Fitting a nanobody to a Chloroflexota G domain-containing protein

The surface this nanobody covers, on a G domain-containing protein from Chloroflexota, is a short strand flanked by helices and loops, with both greasy and charged side chains. Every structure here is computed, and every effect on binding is a prediction rather than a measurement.

Target: MTVGVVGPCGAGKSTLVAGLKKHGIQGKHIAQEHSYVPYMWKRITNPDVLVYLAVSYPVSRIRRTLNWNENEYEEQLRRLEHAREHADLVLDTNPLNEQEVLDKVLEYLSANINPEKVK

Starting nanobody: QVQLVESGGGLVQAGGSLRLSCAVSGRTRRIFDMGWFRQAPGKEREFVATINLLYDKTLYADSVKGRFTISRDTAKNMVFLQMNSLKIEDTALYYCAVSRTLRADPPVGPEQYDYWGQGTQVTVSS

The predicted pose of the binder on its target:
């Protein structure tokens, strides 16, 4: 099982992939936010599970110490539209630290067998 | 796209009960939150209750806590709102809504929901 990870800069993609690896899960950081091809994530990687990490512009600047403007952020969102629409999980990372992001993704993956099941 | 259809609204005397239902249909990716909102004439749409489908975590507006219960049918894509001890102030158009974004905190803002039903009217008379 391969988990593809997409999202704008500052969303924590590489950290999540590293955490998945430590738990024996193959993760792939897919640089969809830098691609002119909207469906590159599917064409190049075609992961079994697609995870979209959402982050707001203000939080993205703080996390990465990015000196980028909102237009650059919005362009990344445009490049990610196809991936977001097709994601199996869209996770709001704004209030979460790196471990909490990993925990939410692991919890989602463990429930994947029967997503309609009430727990 | 996700389609939501509310039912179960109607006219009821104060102190009575109603059970609202929301049927979710259409081809979509995973839904993580289902909620109920209401709007009385001349007022803003207000949060009533929400349930997280991954963790079964619920949250209620203070004005309905202890009187309303949100639940889901585990075998179907349905959500329910059991409304007991109804008050005249509960009179409103009730909306079902769903969110595809998993969040740490229950989403209480209307802007956090992606798909909405057309609403079902609840009218409480004295």
């Amino acid at each position: 099982m391969t988990v593809g990870v997409v999202g704008p800069c500052g969303a924590g993609k590489s950290t999540l992939v590293a955490g998945l690896k430590k738990h024996g899960i193959q993760g792939k950081h897919i640089a969809q936010e830098h691609s002119y091809v909207p469906y590159m994530w599917k064409r190049i990687t075609n992961p079994d599970v697609l995870v979209y990490l959402a982050v707001s512009y203000p939080v993205s600047r703080i996390r990465r110490t990015l000196n980028w403007n909102e237009n650059e952020y919005e362009e990344q969102l445009r490049r990610l539209e196809h991936a977001r629409e097709h994601a199996d999980l869209v996770l709001d990372t704004n209030p979460l630290n790196e471990q909490e992001v990993l925990d939410k993704v692991l919890e989602y993956l463990s429930a994947n067998i029967n997503p309609e099941k009430v727990k | 796209q996700v389609q939501l259809v509310e039912s179960g609204g109607g006219l009821v005397q104060a102190g009575g009960s109603l059970r609202l239902s929301c049927a979710v249909s259409g081809r979509t990716r995973r839904i993580f939150d289902m909620g109920w909102f209401r709007q009385a004439p001349g007022k803003e749409r207000e949060f009533v209750a929400t349930i997280n489908l991954l963790y079964d975590k619920t949250l209620y507006a203070d004005s309905v806590k202890g009187r309303f219960t949100i639940s889901r049918d585990t075998a179907k894509n349905m959500v329910f709102l059991q409304m007991n001890s109804l008050k005249i102030e509960d009179t409103a158009l009730y909306y079902c809504a769903v969110s595809r974004t998993l969040r740490a905190d229950p989403p209480v803002g209307p802007e956090q929901y992606d798909y909405w039903g057309q609403g079902t009217q609840v009218t409480v008379s004295s």

Numbering runs sequentially along each chain, not by an antibody scheme. The nanobody's CDR3 loop lies along the target's L89–D92 strand, while CDR2 meets the helix carrying E107. Mutations are always in the nanobody, and each mutant is compared with the running best, initially this starting design.

Assume R103→Y is introduced in CDR3, where the arginine rests against the target's D92. Is binding predicted to drop? No, it is predicted to rise, and this mutant becomes the running best. The tyrosine still meets D92, but the nanobody shifts: its R29 gains a salt bridge to the target's D88, and its R30 hydrogen-bonds to the backbone of E85 and H86. The benefit may come from this repositioning.

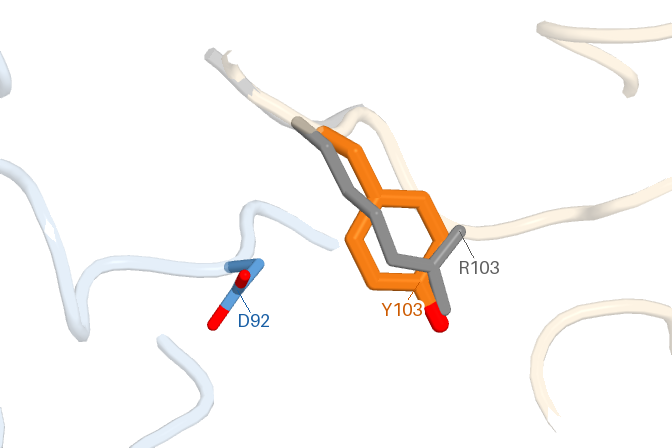
R103→Y beside D92, with the old side chain gray, the new one orange and target residues blue. The close-ups each come from a single predicted structure, whose polar contacts are dashed; a bond that most other predictions lack is treated as absent in the text.

In CDR1, F32 leans on the target's L89 and Y108; in CDR3, L102 nestles against L89 and L91 and pairs backbones with V90 and D92. Should F32→L and L102→D go into the design? No; they seem to undermine predicted binding severely, leaving no reliable placement. Burying a charge among leucines is a plausible cause, though neither mutation is isolated.

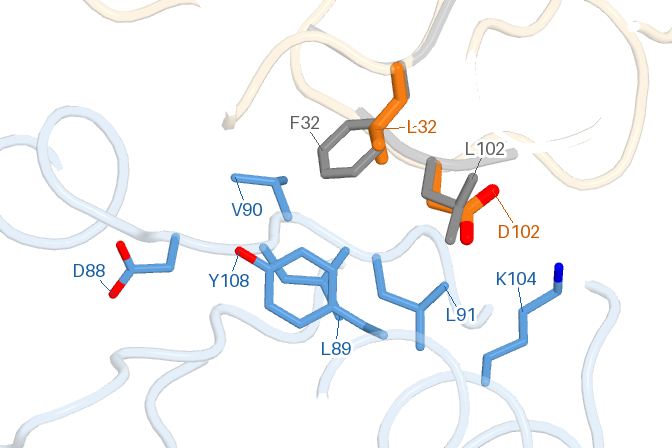
L102→D and F32→L near the target's L89, L91 and Y108.

R30 hydrogen-bonds to the target's E85–A87 backbone, L54 grazes A111 and N112, Y55 hydrogen-bonds to E107, and T101 bonds to R84 while touching V90 and D92. Are R30→K, L54→A, Y55→W and T101→G together a gain or a loss? Seemingly a large loss, with no dependable complex predicted. Glycine may slacken CDR3 along the strand, but any of these mutations could contribute.

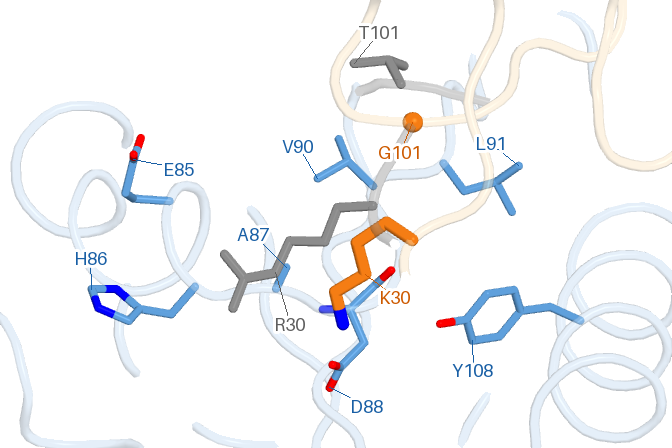
R30→K and T101→G laid onto the earlier pose, near the target's E85–D88 and V90.

Take F32→Q, R100→V and T101→V. F32 contacts the target's L89 and Y108, R100 bonds to the backbone of R84 and E85, and T101 meets R84, V90 and D92. Is predicted binding stronger or weaker? Stronger, and all three are carried forward. Q32 and V100 only brush the target, V101 lies against V90 and D92, and the nanobody's R30 trades H86 for the R84 backbone. Valine may suit greasy V90 better than threonine does, but credit belongs to the set.

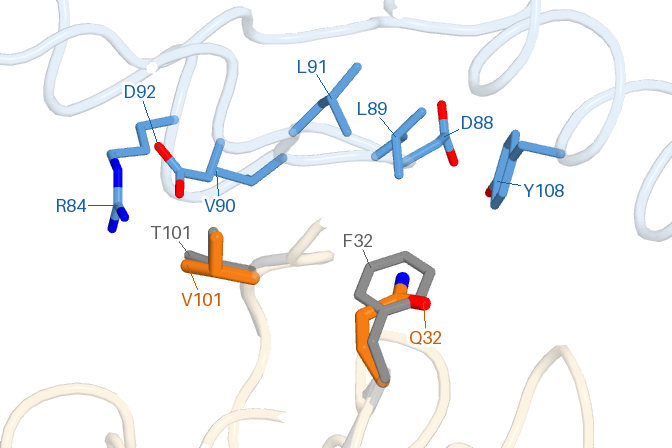
T101→V and F32→Q near the target's L89, V90, D92 and Y108.

In CDR2, N52 has no lasting target contact and Y55 hydrogen-bonds to the target's E107. In the model, do N52→G and Y55→K tighten or loosen the complex? They tighten it greatly, giving a new running best. K55 forms a salt bridge with E107, L54 settles against that glutamate, and the nanobody's A104 backbone bonds to the target's K104. Charge pairing is the likely reason, although G52, still out of contact, may help the loop adjust.

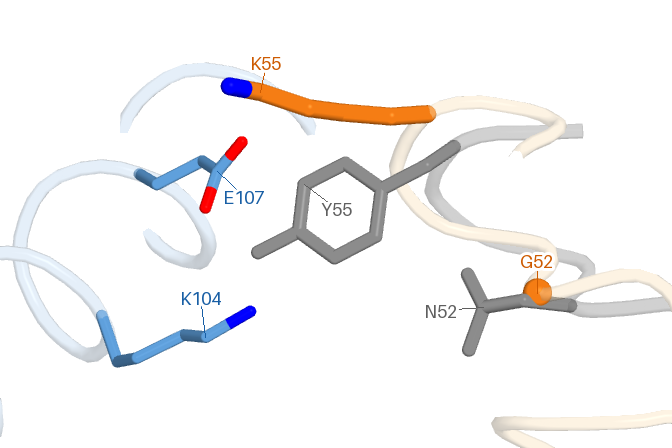
Y55→K and N52→G near the target's K104 and E107.

R30 now forms a salt bridge with the target's E85, L54 touches E107, and L102 holds the strand. How do R30→K, L54→Y and L102→P change predicted affinity? They probably lower it sharply, and no convincing arrangement emerges. Proline lacks the backbone NH used in strand pairing, which could be part of the trouble.

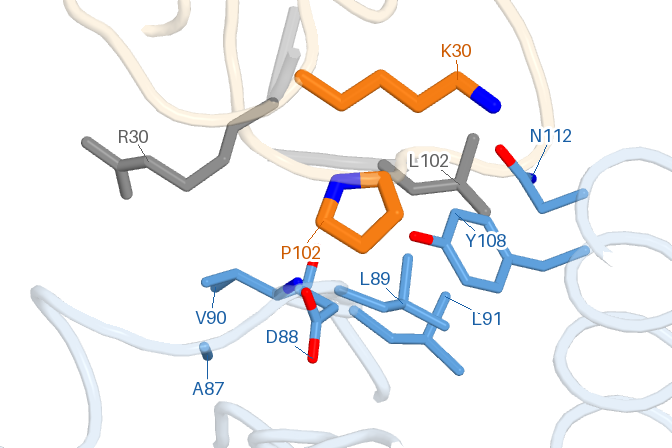
L102→P and R30→K laid onto the earlier pose, near the target's A87–L91.

Assume R29→K, P107→A, G109→R and P110→L are introduced. R29 has a salt bridge to the target's D88; the others, in CDR3, make no stable contact. Is binding predicted to drop? No, it is predicted to rise, and all four join the running best. None of the new residues steadily touches the target, so contacts do not explain the gain.

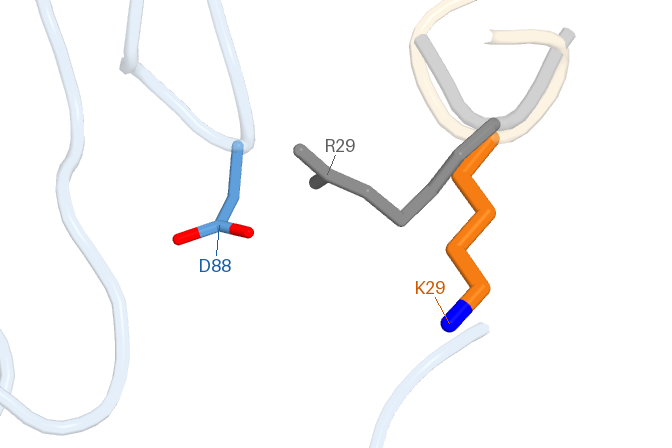
R29→K beside the target's D88.

Should L54→Y be adopted, replacing the leucine that rests on the target's E107? No; it seems to undermine predicted binding badly. The tyrosine hydrogen-bonds to E107, but the nanobody's K55 loses its salt bridge there, and its A104 loses the bond to the target's K104. The larger ring apparently displaces interactions worth more than its own.

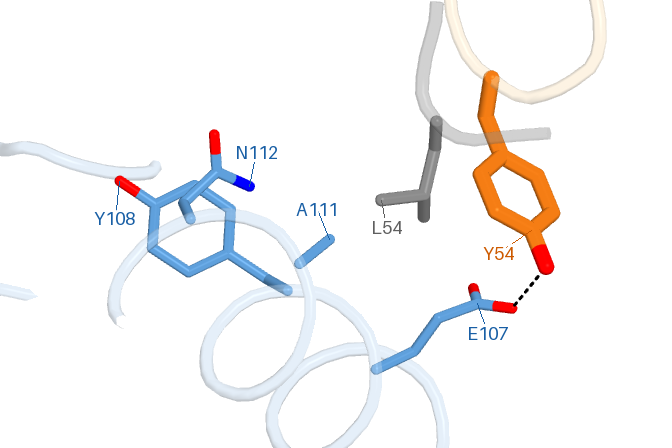
L54→Y near the target's E107, Y108, A111 and N112.

K55 pairs with the target's E107, V100 skims V90, and A104 bonds to the target's K104. Are K55→R, V100→I and A104→P a gain or a loss, in your view? Seemingly a loss in predicted binding. R55 keeps the salt bridge but approaches the target's positive K104, I100 still skims V90, and P104 touches P95 and L96 without the former hydrogen bond. Repulsion or the missing bond could be responsible.

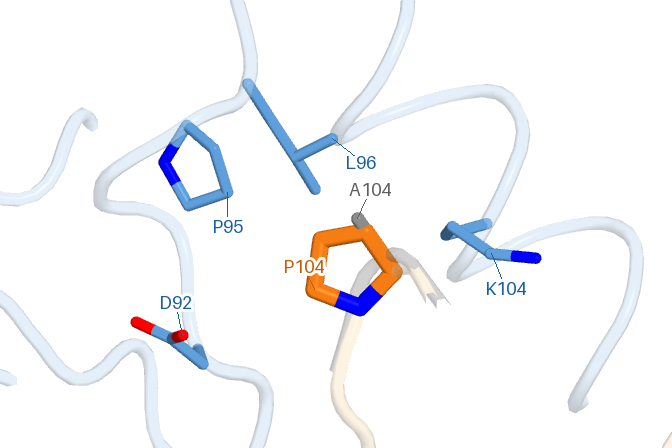
A104→P near the target's D92, P95, L96 and K104.

V100→T alters a residue only just reaching the target's V90. Is predicted binding stronger or weaker? Neither; it is about equal, and valine stays. Threonine has a similar shape and the same marginal contact, which probably explains the tolerance, although neighboring V101 loses touch with the target's D92.

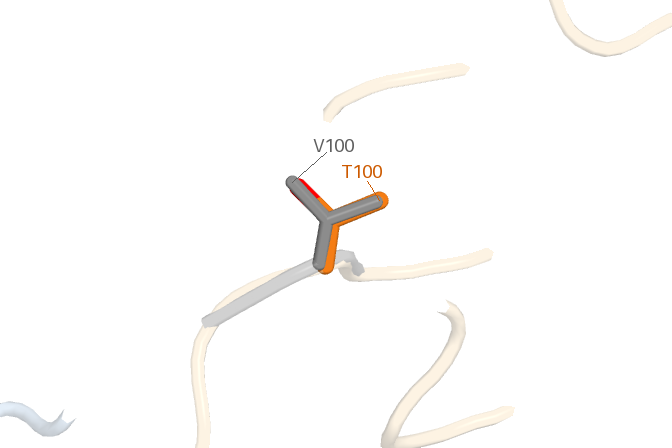
V100→T, with no target residue close enough to be drawn.

L102 sits against the target's L89 and L91, its backbone paired with the strand. In the model, does L102→Y tighten or loosen the complex? It loosens it greatly. Tyrosine keeps those contacts and also reaches the target's K104, but the nanobody's A104 loses its bond to that lysine. The ring may be too bulky here.

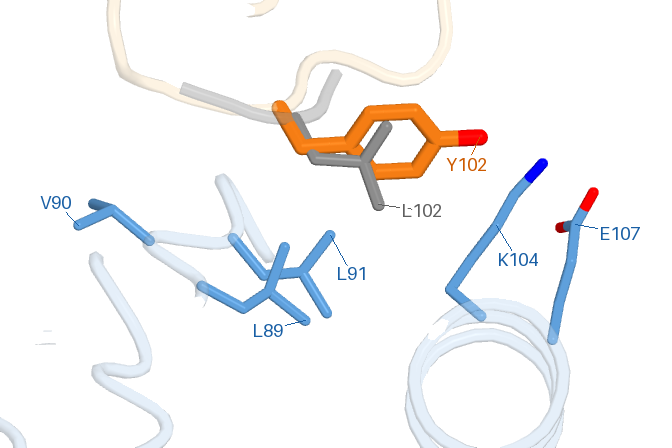
L102→Y near the target's L89, L91 and K104.

V101 touches the target's V90 and D92, and L102 touches L89 and L91. How does combining V101→S with L102→Y change predicted affinity? It probably lowers it steeply, leaving the nanobody's position uncertain. The tyrosine is already costly alone, and serine presumably covers V90 less well.

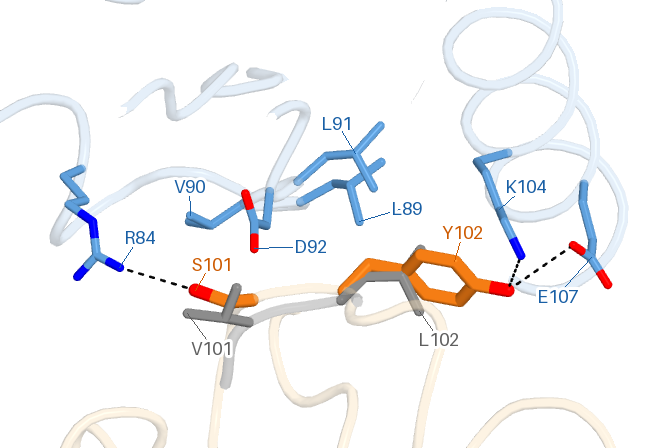
L102→Y and V101→S along the target's L89–D92 strand.

Assume Q32→L, L54→N and A104→W are introduced. Q32 brushes the target's D88, L89 and Y108, L54 meets E107, and A104 bonds to the target's K104. Is binding predicted to drop? Yes, heavily, with no trustworthy docking. Tryptophan might crowd the space alanine occupies, but the effects cannot be separated.

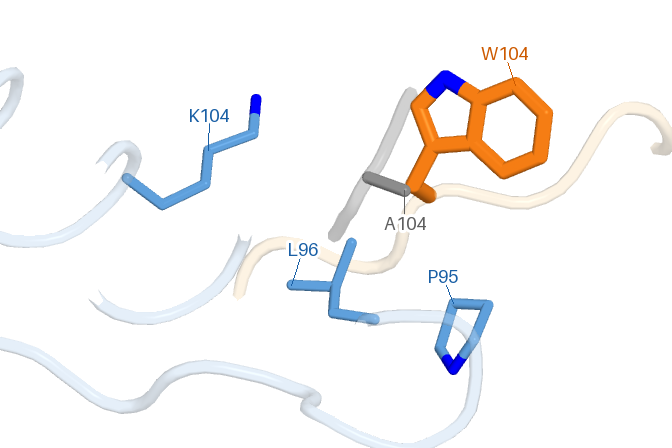
A104→W laid onto the earlier pose, near the target's P95, L96 and K104.

R30 bonds to the target's backbone at E85 and A87, while V101 and L102 line its strand. Should R30→T, V101→S and L102→R be taken up? No; predicted binding seems to suffer greatly, and the model finds no settled fit. Threonine may be too short to reach that backbone, and arginine probably suits the leucine patch poorly.

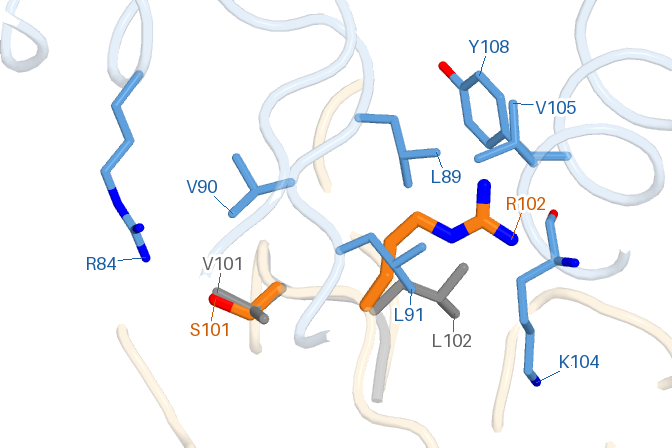
L102→R and V101→S laid onto the earlier pose, near the target's L89, V90, L91 and K104.

R30 holds the target's E85 and A87 backbone, L54 meets E107, L102 meets L89 and L91, and Y103 meets D92. Are R30→P, L54→I, L102→K and Y103→L a gain or a loss? Seemingly a large predicted loss, without a credible binding position. Proline cannot supply arginine's hydrogen bonds, and lysine brings charge to a greasy patch; either might contribute.

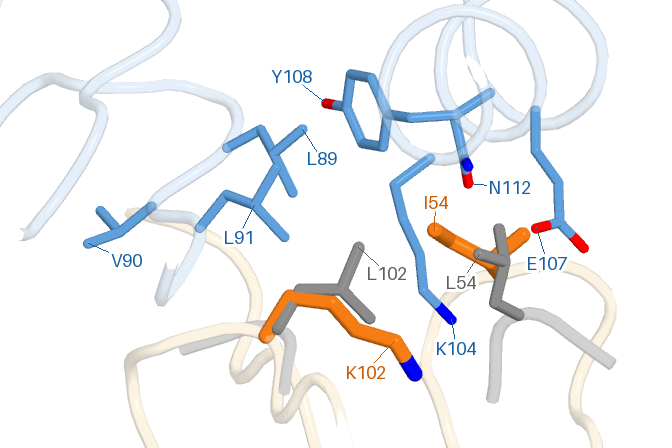
L102→K and L54→I laid onto the earlier pose, near the target's L89, L91 and E107.

The best design overall carries R29→K, F32→Q, N52→G, Y55→K, R100→V, T101→V, R103→Y, P107→A, G109→R and P110→L. It is predicted to bind far better than the start, with a confidently modelled interface.

Final nanobody: QVQLVESGGGLVQAGGSLRLSCAVSGRTKRIQDMGWFRQAPGKEREFVATIGLLKDKTLYADSVKGRFTISRDTAKNMVFLQMNSLKIEDTALYYCAVSVVLYADPAVRLEQYDYWGQGTQVTVSS

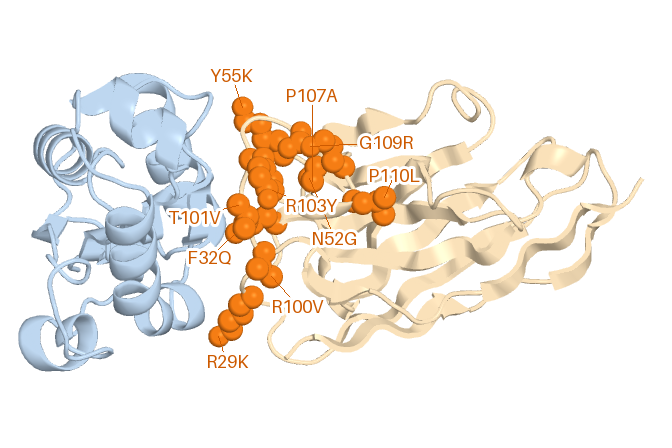
The final complex, with the target pale blue, the nanobody pale orange and side chains that differ from the start as orange spheres.

What does this target want? The predictions favor a CDR3 paired with its strand: leucine at 102 against the target's L89 and L91, valine at 101 over V90, tyrosine at 103 beside D92, and alanine at 104 bonding through its backbone to the target's K104. In CDR2 they favor lysine at 55, supported by leucine at 54, facing the target's E107. The nanobody's R30, joined by R27 and Q1, supplies hydrogen bonds around the target's E85, though R30 is never changed alone. Position 100 accepts valine or threonine.

The predictions argue against tyrosine at 54 or 102 and, less directly, against charge or proline at 102 and glycine or serine at 101. They also disfavor new contacts won at the expense of the E107 salt bridge or the bond to the target's K104.